Reshaping a nanobody against a Flavonifractor DUF3848 protein

The surface this nanobody covers is mostly helical, a mixture of charged, polar and hydrophobic side chains on a DUF3848 domain-containing protein from Flavonifractor. All structures and binding effects here are computed, and none is measured.

Target: MRYLEQFFYGNMDPQARESIHPEAMRKVQRTLSDLEKWLLEQLEEPQRDRFLAYTDAWSELNARCDLDSFVCGFRMGARLILDTFMTEEE

Starting nanobody: QVQLQESGGGLVQAGESLRLSCAASGGTFSIKSMGWFRQAPGKEREFVASILWDTDVTYAMDFVKGRFTISRDNSKNTLYLQMNSLKPEDTAVYYCAATNFRRLRLYPDTVDYWGQGTQVTVSS

Modelled complex:
């Protein structure tokens, strides 16, 4: 595969990466979605507003954690490559 | 960037049906939720229905529940709103909306991308 060609043609999207465990992820996402929908349909104000604020905060946290993990993983990978090819000899 | 384009609006009689479409293009991998809003003349934009992009779980407001159905195609590139049993009070500009955050209930200030809108007019 030619990563430089993908980069040149603008075909690199960091968010289009494959999940390591797609079935496990989908199962958890389904559980969360079903429970969220059920609660929205059961709750009345003001409890509904509190629940929506909670889910909004979790959504924000998940997005921030995703970015943090990506950046840390990318930097770690870059350091490993540099140490591999830039090792000094005795 | 994500771009949203609505279609399918028009003039119909009360009791009839319409199907709205919203084509998404650009960096669509970032989208976590999509939905529909509407804005009647002289009123604020209001949430209608939404769908989670990962699970296809849907949520609709009570004023359209049972009449409107939100869905998407298998390719995940097109969002639909099937509107049945239309009433004159459903007359509005309908907007496709998308967000990079996973949310089942959307508010205008939490939407990251808007379409241009499509007019739906329901006459008595």
């Amino acid at each position: 595969m030619r990563y430089l060609e993908q980069f040149f043609y603008g075909n690199m999207d960091p968010q289009a990466r494959e999940s390591i465990h797609p079935e496990a992820m989908r199962k958890v996402q389904r559980t969360l979605s079903d429970l969220e929908k059920w609660l929205l349909e059961q709750l009345e104000e003001p409890q509904r507003d509190r629940f929506l604020a909670y889910t909004d905060a979790w959504s924000e946290l998940n997005a921030r954690c995703d970015l943090d993990s990506f950046v840390c993983g990318f930097r770690m990978g870059a350091r490993l490559i540099l140490d591999t090819f830039m090792t000094e000899e005795e | 960037q994500v771009q949203l384009q609505e279609s399918g609006g028009g003039l119909v009689q009360a009791g009839e049906s319409l199907r709205l479409s919203c084509a998404a293009s650009g960096g669509t991998f970032s989208i976590k939720s999509m939905g529909w809003f509407r804005q009647a003349p002289g009123k604020e934009r209001e949430f209608v229905a939404s769908i989670l992009w990962d699970t296809d779980v849907t949520y609709a407001m009570d004023f359209v529940k049972g009449r409107f159905t939100i869905s998407r195609d298998n390719s995940k590139n097109t969002l639909y709103l099937q509107m049945n049993s239309l009433k004159p009070e459903d007359t509005a500009v309908y907007y496709c909306a998308a967000t990079n955050f996973r949310r089942l209930r959307l508010y205008p200030d939490t939407v990251d991308y808007w379409g241009q809108g499509t007019q739906v007019t329901v006459s008595s």

Numbering runs sequentially along each chain, with no antibody scheme. Every change is in the binder, and each candidate is built from and compared with the parent, the best design so far.

Does the L104G, Y107N candidate hold the target more tightly? Seemingly not; its predicted grip loosens greatly. In the parent's CDR3, L104 rests against target E36, K37 and L40, while Y107 grazes target L52. The candidate cannot be placed reliably, but glycine plausibly leaves a gap where leucine sat.

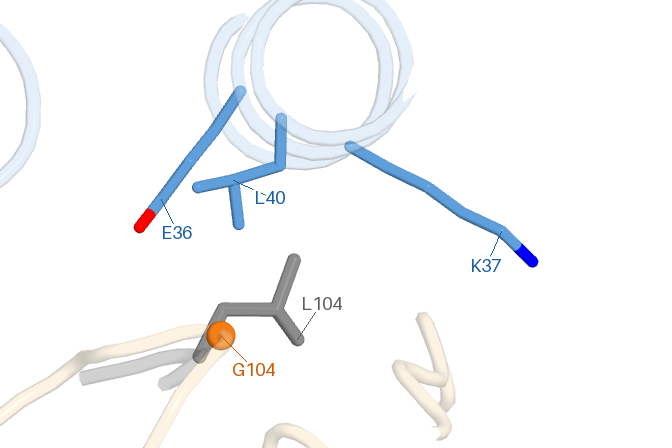
L104G laid onto the parent's pose near target E36, K37 and L40, with the old side chain gray, the new orange and target residues blue. These views use one predicted model apiece and draw its polar contacts as dashes; the text counts only contacts that most of the models share.

Are T55E, F101T and R102Y together a predicted improvement or a regression? A regression. In the parent, CDR2's T55 hydrogen-bonds to target R30 and S33, and CDR3's F101 covers target E60 and A63. Binder R102 forms a salt bridge with target E36 and hydrogen bonds with Q29, S33 and S59. The candidate's position is uncertain, though tyrosine cannot supply arginine's charge.

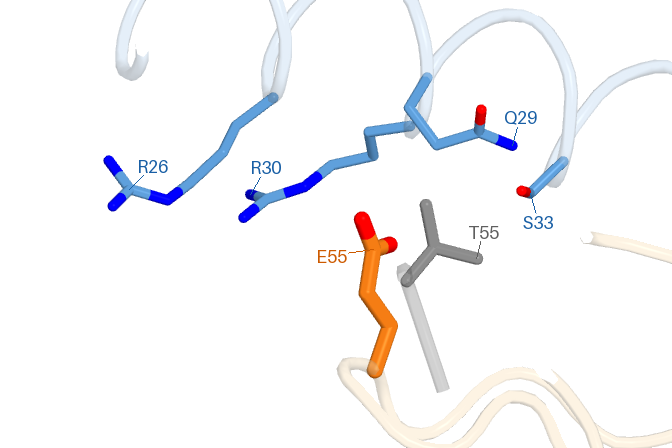
T55E with target R26, Q29, R30 and S33.

Is the F101G, R102F candidate a tighter or a looser binder? Looser, by prediction. Again no dependable pose emerges. Glycine offers no side chain to target E60 and A63, and phenylalanine cannot pair with target E36, so either change could be responsible.

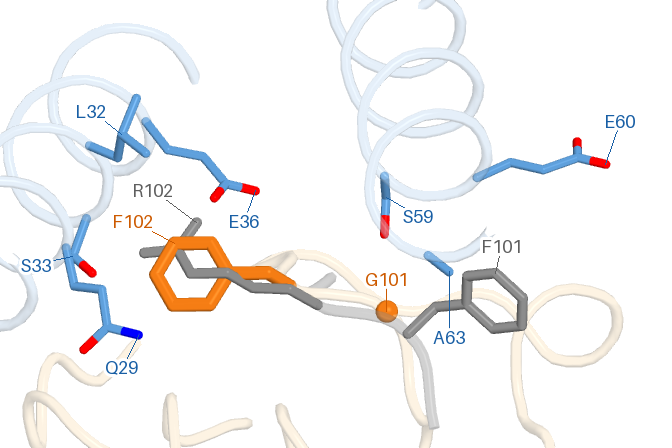
R102F and F101G with target Q29, L32, S33, E36, S59, E60 and A63.

Do F29N, R103Y and Y107K raise affinity, lower it or leave it alone? They are predicted to raise it. In CDR1, N29 trades contact with target A16 for a hydrogen bond to D13. Y103 gives up arginine's salt bridge to target D56 but lies across D56 and E60, while K107 takes over the bridge. Binder D62 also pairs with target R48, though a few contacts elsewhere lapse. The ring and relocated charge may complement each other, and all three changes carry forward.

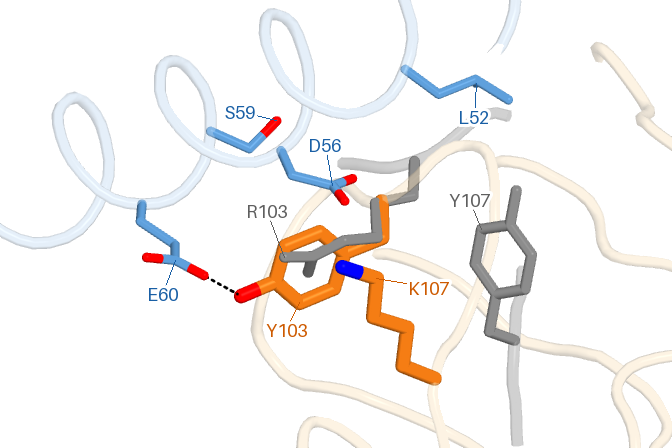
R103Y and Y107K with target L52, D56, S59 and E60.

Do R102Q and K107R enhance binding? No, they sharply reduce it in the model. R107 preserves the bridge to target D56. Q102, however, keeps only its backbone bond to target S59, losing L32, S33 and E36, and binder T55 also lets go of S33. That makes position 102 the likelier cause.

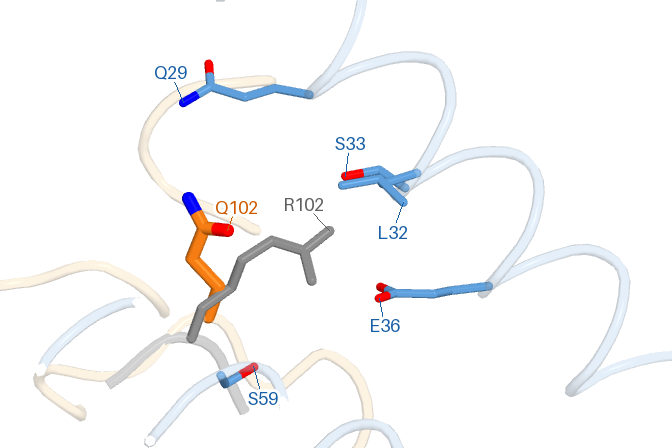
R102Q with target Q29, L32, S33, E36 and S59.

Do D54N and F101I leave affinity intact? No, predicted affinity actually increases. In CDR2, N54 hydrogen-bonds to target Q29, which aspartate only brushed. I101 retains target E60 and A63 and adds S59, suggesting that a compact, branched side chain fits this helix well. Both changes enter the parent.

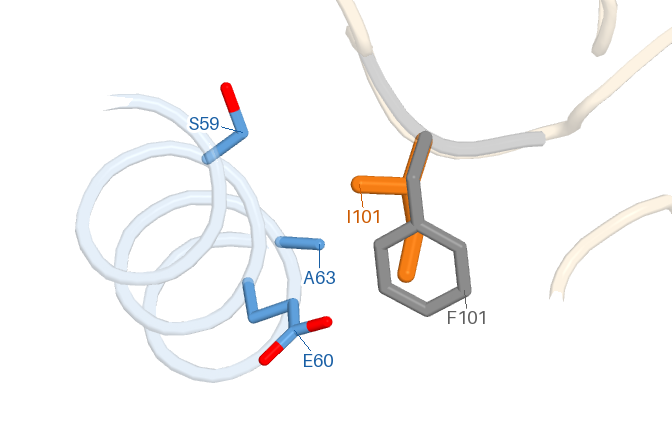
F101I with target S59, E60 and A63.

Does the Y103G, L104T candidate grip more tightly? Seemingly not; its computed hold is far weaker. G103 loses tyrosine's contact with target D56 and its hydrogen bond to E60. T104 bonds to target E36 but gives up leucine's packing against target L52 and T55. A new polar bond appears to be poor compensation for so much lost surface.

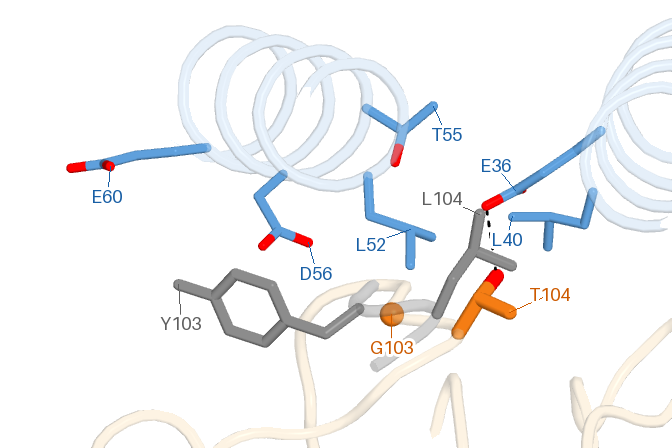
L104T and Y103G with target E36, L40, L52, T55, D56 and E60.

Are T58N, Y59W and I101M a step forward or back for binding? A predicted step back. Binder position 58 makes no lasting contact either way, and W59 meets the same target L40 and L52 as tyrosine. M101 loses target S59, while binder Y103 shifts from E60 toward S59 and binder N29 releases D13. Unbranched methionine may fit less snugly.

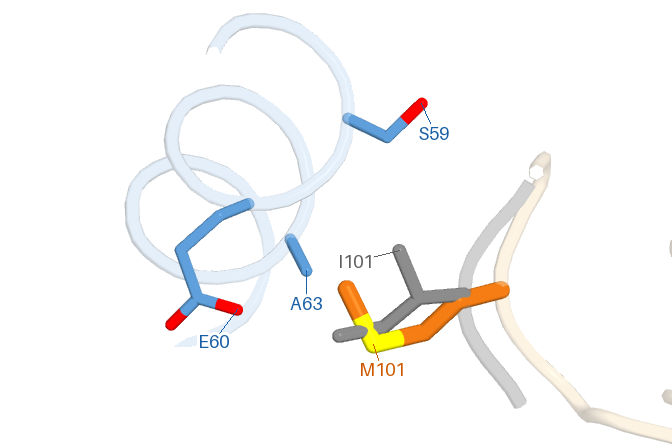
I101M with target S59, E60 and A63.

With S30M, T55F and V57R, is binding tighter or looser? Neither; predicted affinity about matches the parent's. Binder position 30 still only skims target Q15. F55 keeps target Q29 but loses threonine's bonds to R30 and S33. Where valine simply touched target S33 and K37, R57 adds a bond to S33 and a bridge to D34, though its charge sits near K37. Gains and losses may cancel, and the parent stays.

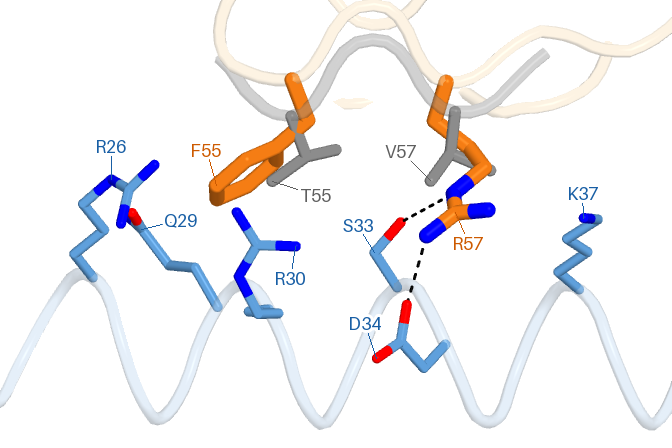
V57R and T55F with target R26, Q29, R30, S33, D34 and K37.

How do L52A and R102H rate: affinity-enhancing, reducing or neutral? Strongly reducing, as modelled. Binder L52 only grazes target S33 and E36, and alanine loses even that. H102 retains just the backbone bond to target S59, and several CDR2 contacts fade. Histidine, shorter and mostly uncharged, probably cannot replace arginine opposite target E36.

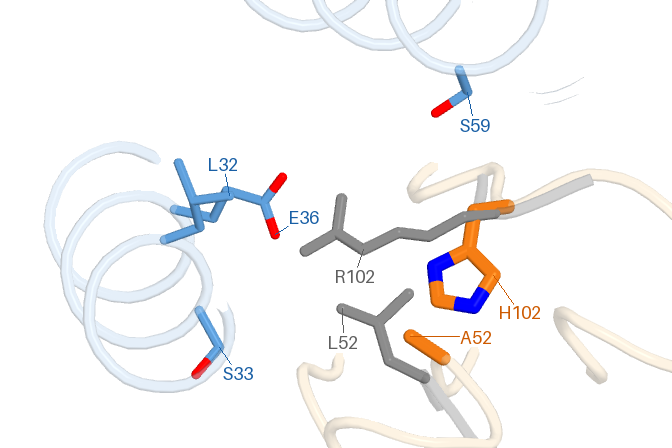
R102H and L52A with target L32, S33, E36 and S59.

Do S30T and T55L strengthen binding? No, they are predicted to weaken it. T30 sits more firmly against target Q15. L55 keeps target Q29 and R30 but has no hydroxyl for S33. That loss may matter here because, unlike in the F55 candidate, no new arginine bonds to target S33 instead.

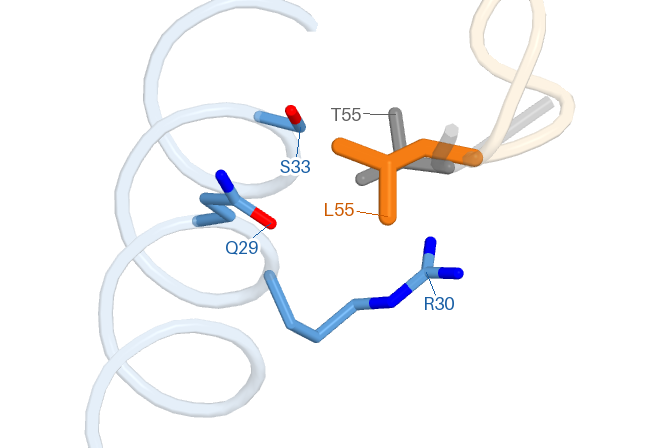
T55L with target Q29, R30 and S33.

Is affinity unchanged by V57S and L104I? No, it is computed to rise. S57 draws back from target S33 and K37, while binder T58 regains a backbone bond to K37. I104 adds target L40 to leucine's contacts with target E36, L52 and T55. Binder K107 loses its bridge to D56, but fuller hydrophobic packing may outweigh that. Both changes are kept.

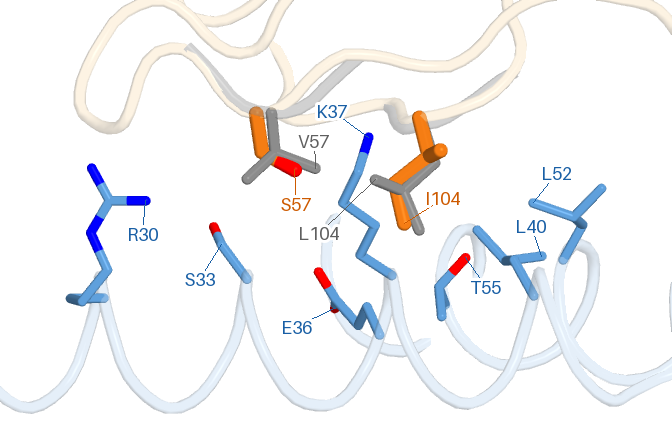
L104I and V57S with target R30, S33, E36, K37, L40, L52 and T55.

Do N29F, Y103R and I104P tighten the hold? Seemingly not; the predicted grip is much looser. F29 still meets target A16 but cannot bond to D13. R103 bridges to target D56 while abandoning E60. P104 makes only glancing contact with the patch isoleucine filled, and proline may also distort the loop.

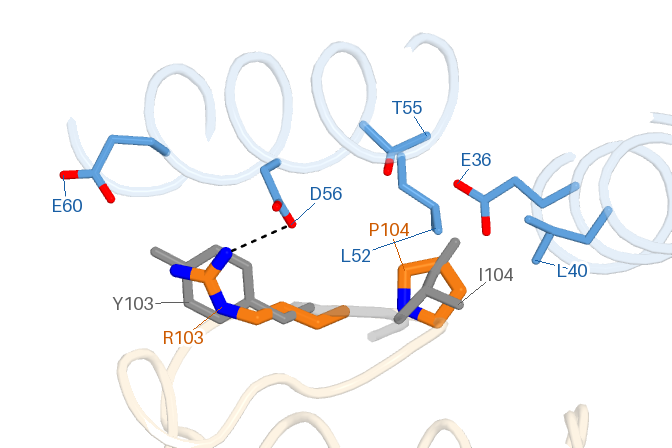
I104P and Y103R with target E36, L40, L52, T55, D56 and E60.

Is the S57K, Y59F, I104L candidate an improvement or a regression? A large predicted regression. Its placement is too uncertain for contacts to explain why. Lysine could bring like charge near target K37, although arginine was tolerated there in another combination. The other changes alter side chains resting on target L40 and L52.

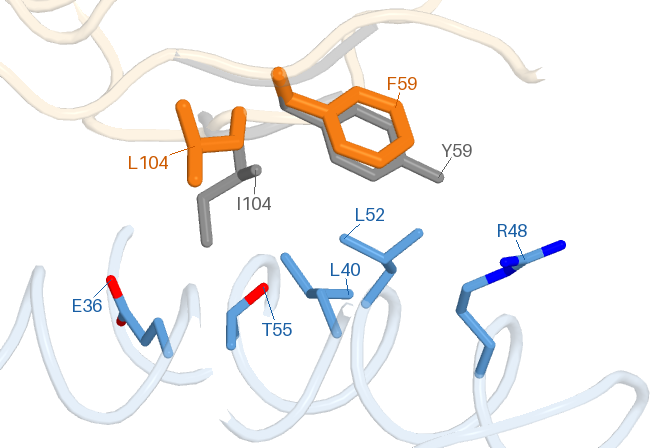
I104L and Y59F laid onto the parent's pose, with target E36, L40, R48, L52 and T55.

Do R102S and I104L make a tighter or a looser binder? A much looser one, in the prediction. S102 keeps the backbone bond to target S59 but loses L32, S33 and E36, while L104 only brushes its neighbours. CDR2 gains a bond to target S33 but loses those to Q29 and R30. Leucine served in earlier parents, so the missing arginine probably costs more.

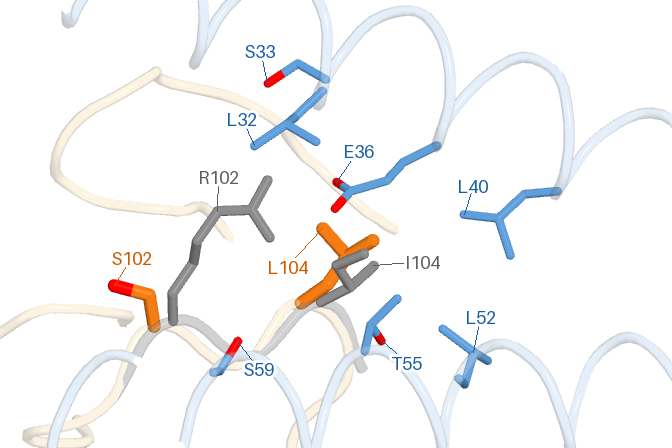
I104L and R102S with target L32, S33, E36, L40, L52, T55 and S59.

Are I101L and I104Y favorable, unfavorable or neutral for affinity? Unfavorable, as computed. L101 makes only light contact with target S59, E60 and A63. Y104 bonds to target E36 and keeps L40 and L52 but loses target T55, while binder Y59 slips off target L52. Isoleucine's shape may suit both sites better.

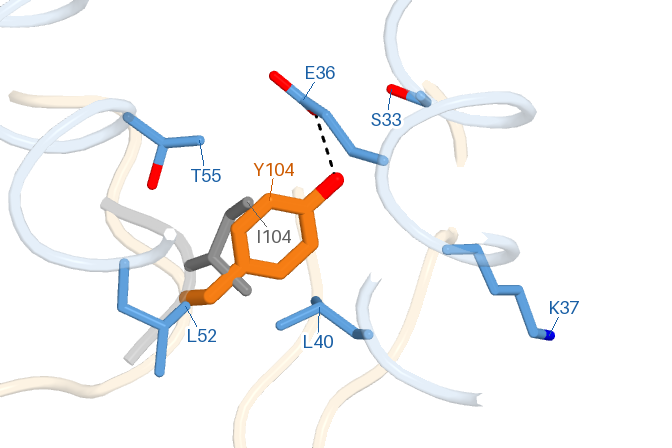
I104Y with target S33, E36, K37, L40, L52 and T55.

Do I101Q and R105K enhance binding? No, predicted binding falls. Of isoleucine's partners, Q101 keeps only target A63, and binder Y103 loses E60. In CDR3, K105 still touches target L52 but lacks arginine's bridge to D49, perhaps because lysine is shorter. Binder K107's renewed bridge to D56 apparently does not compensate.

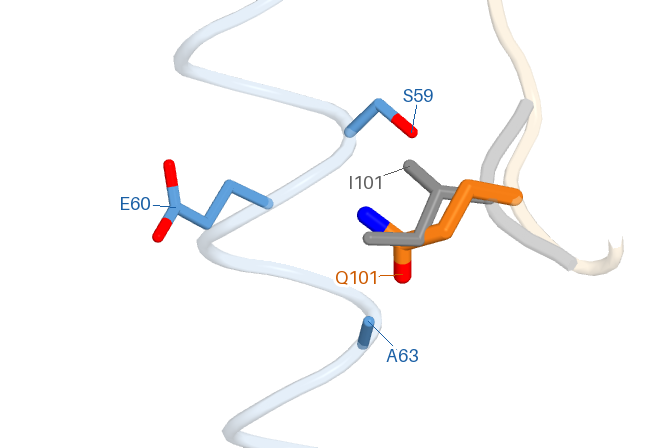
I101Q with target S59, E60 and A63.

The best design carries F29N, D54N, V57S, F101I, R103Y, L104I and Y107K. It is predicted to bind far better than the start, with a confidently modelled interface.

Final nanobody: QVQLQESGGGLVQAGESLRLSCAASGGTNSIKSMGWFRQAPGKEREFVASILWNTDSTYAMDFVKGRFTISRDNSKNTLYLQMNSLKPEDTAVYYCAATNIRYIRLKPDTVDYWGQGTQVTVSS

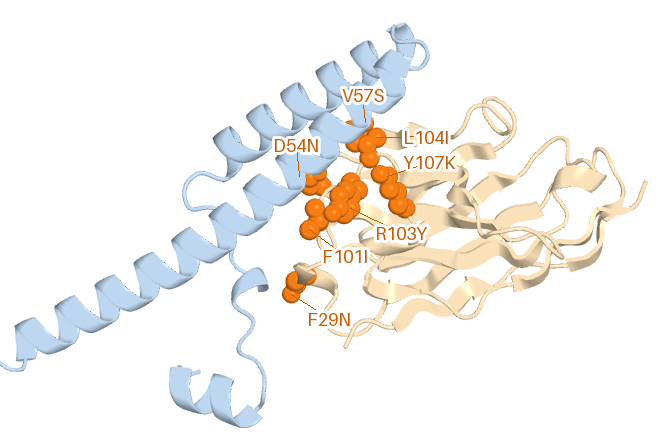
The whole final complex, with the target pale blue, the binder pale orange and side chains that differ from the start as orange spheres.

Because changes always come in groups, preferences at single positions are inferences. The predictions favor an interface carried by CDR3, with arginine at 102 linking target S33 and E36; every candidate replacing it fares worse. They favor isoleucine at 101 against target S59, E60 and A63, and at 104 against target E36, L40, L52 and T55. Tyrosine at 103 covers target D56 and E60, and arginine at 105 reaches target D49.

Around that core, the favored binder has small polar side chains: N29 for target D13, N54 for Q29, and T55 for R30 and S33, with binder T58 bonding to target K37. Binder Y59 covers target L40 and L52, and framework D62 pairs with target R48. The predictions discourage glycine at 101, 103 or 104, proline at 104, polar replacements for either isoleucine, and removing the hydroxyl at binder position 55 without another partner for target S33.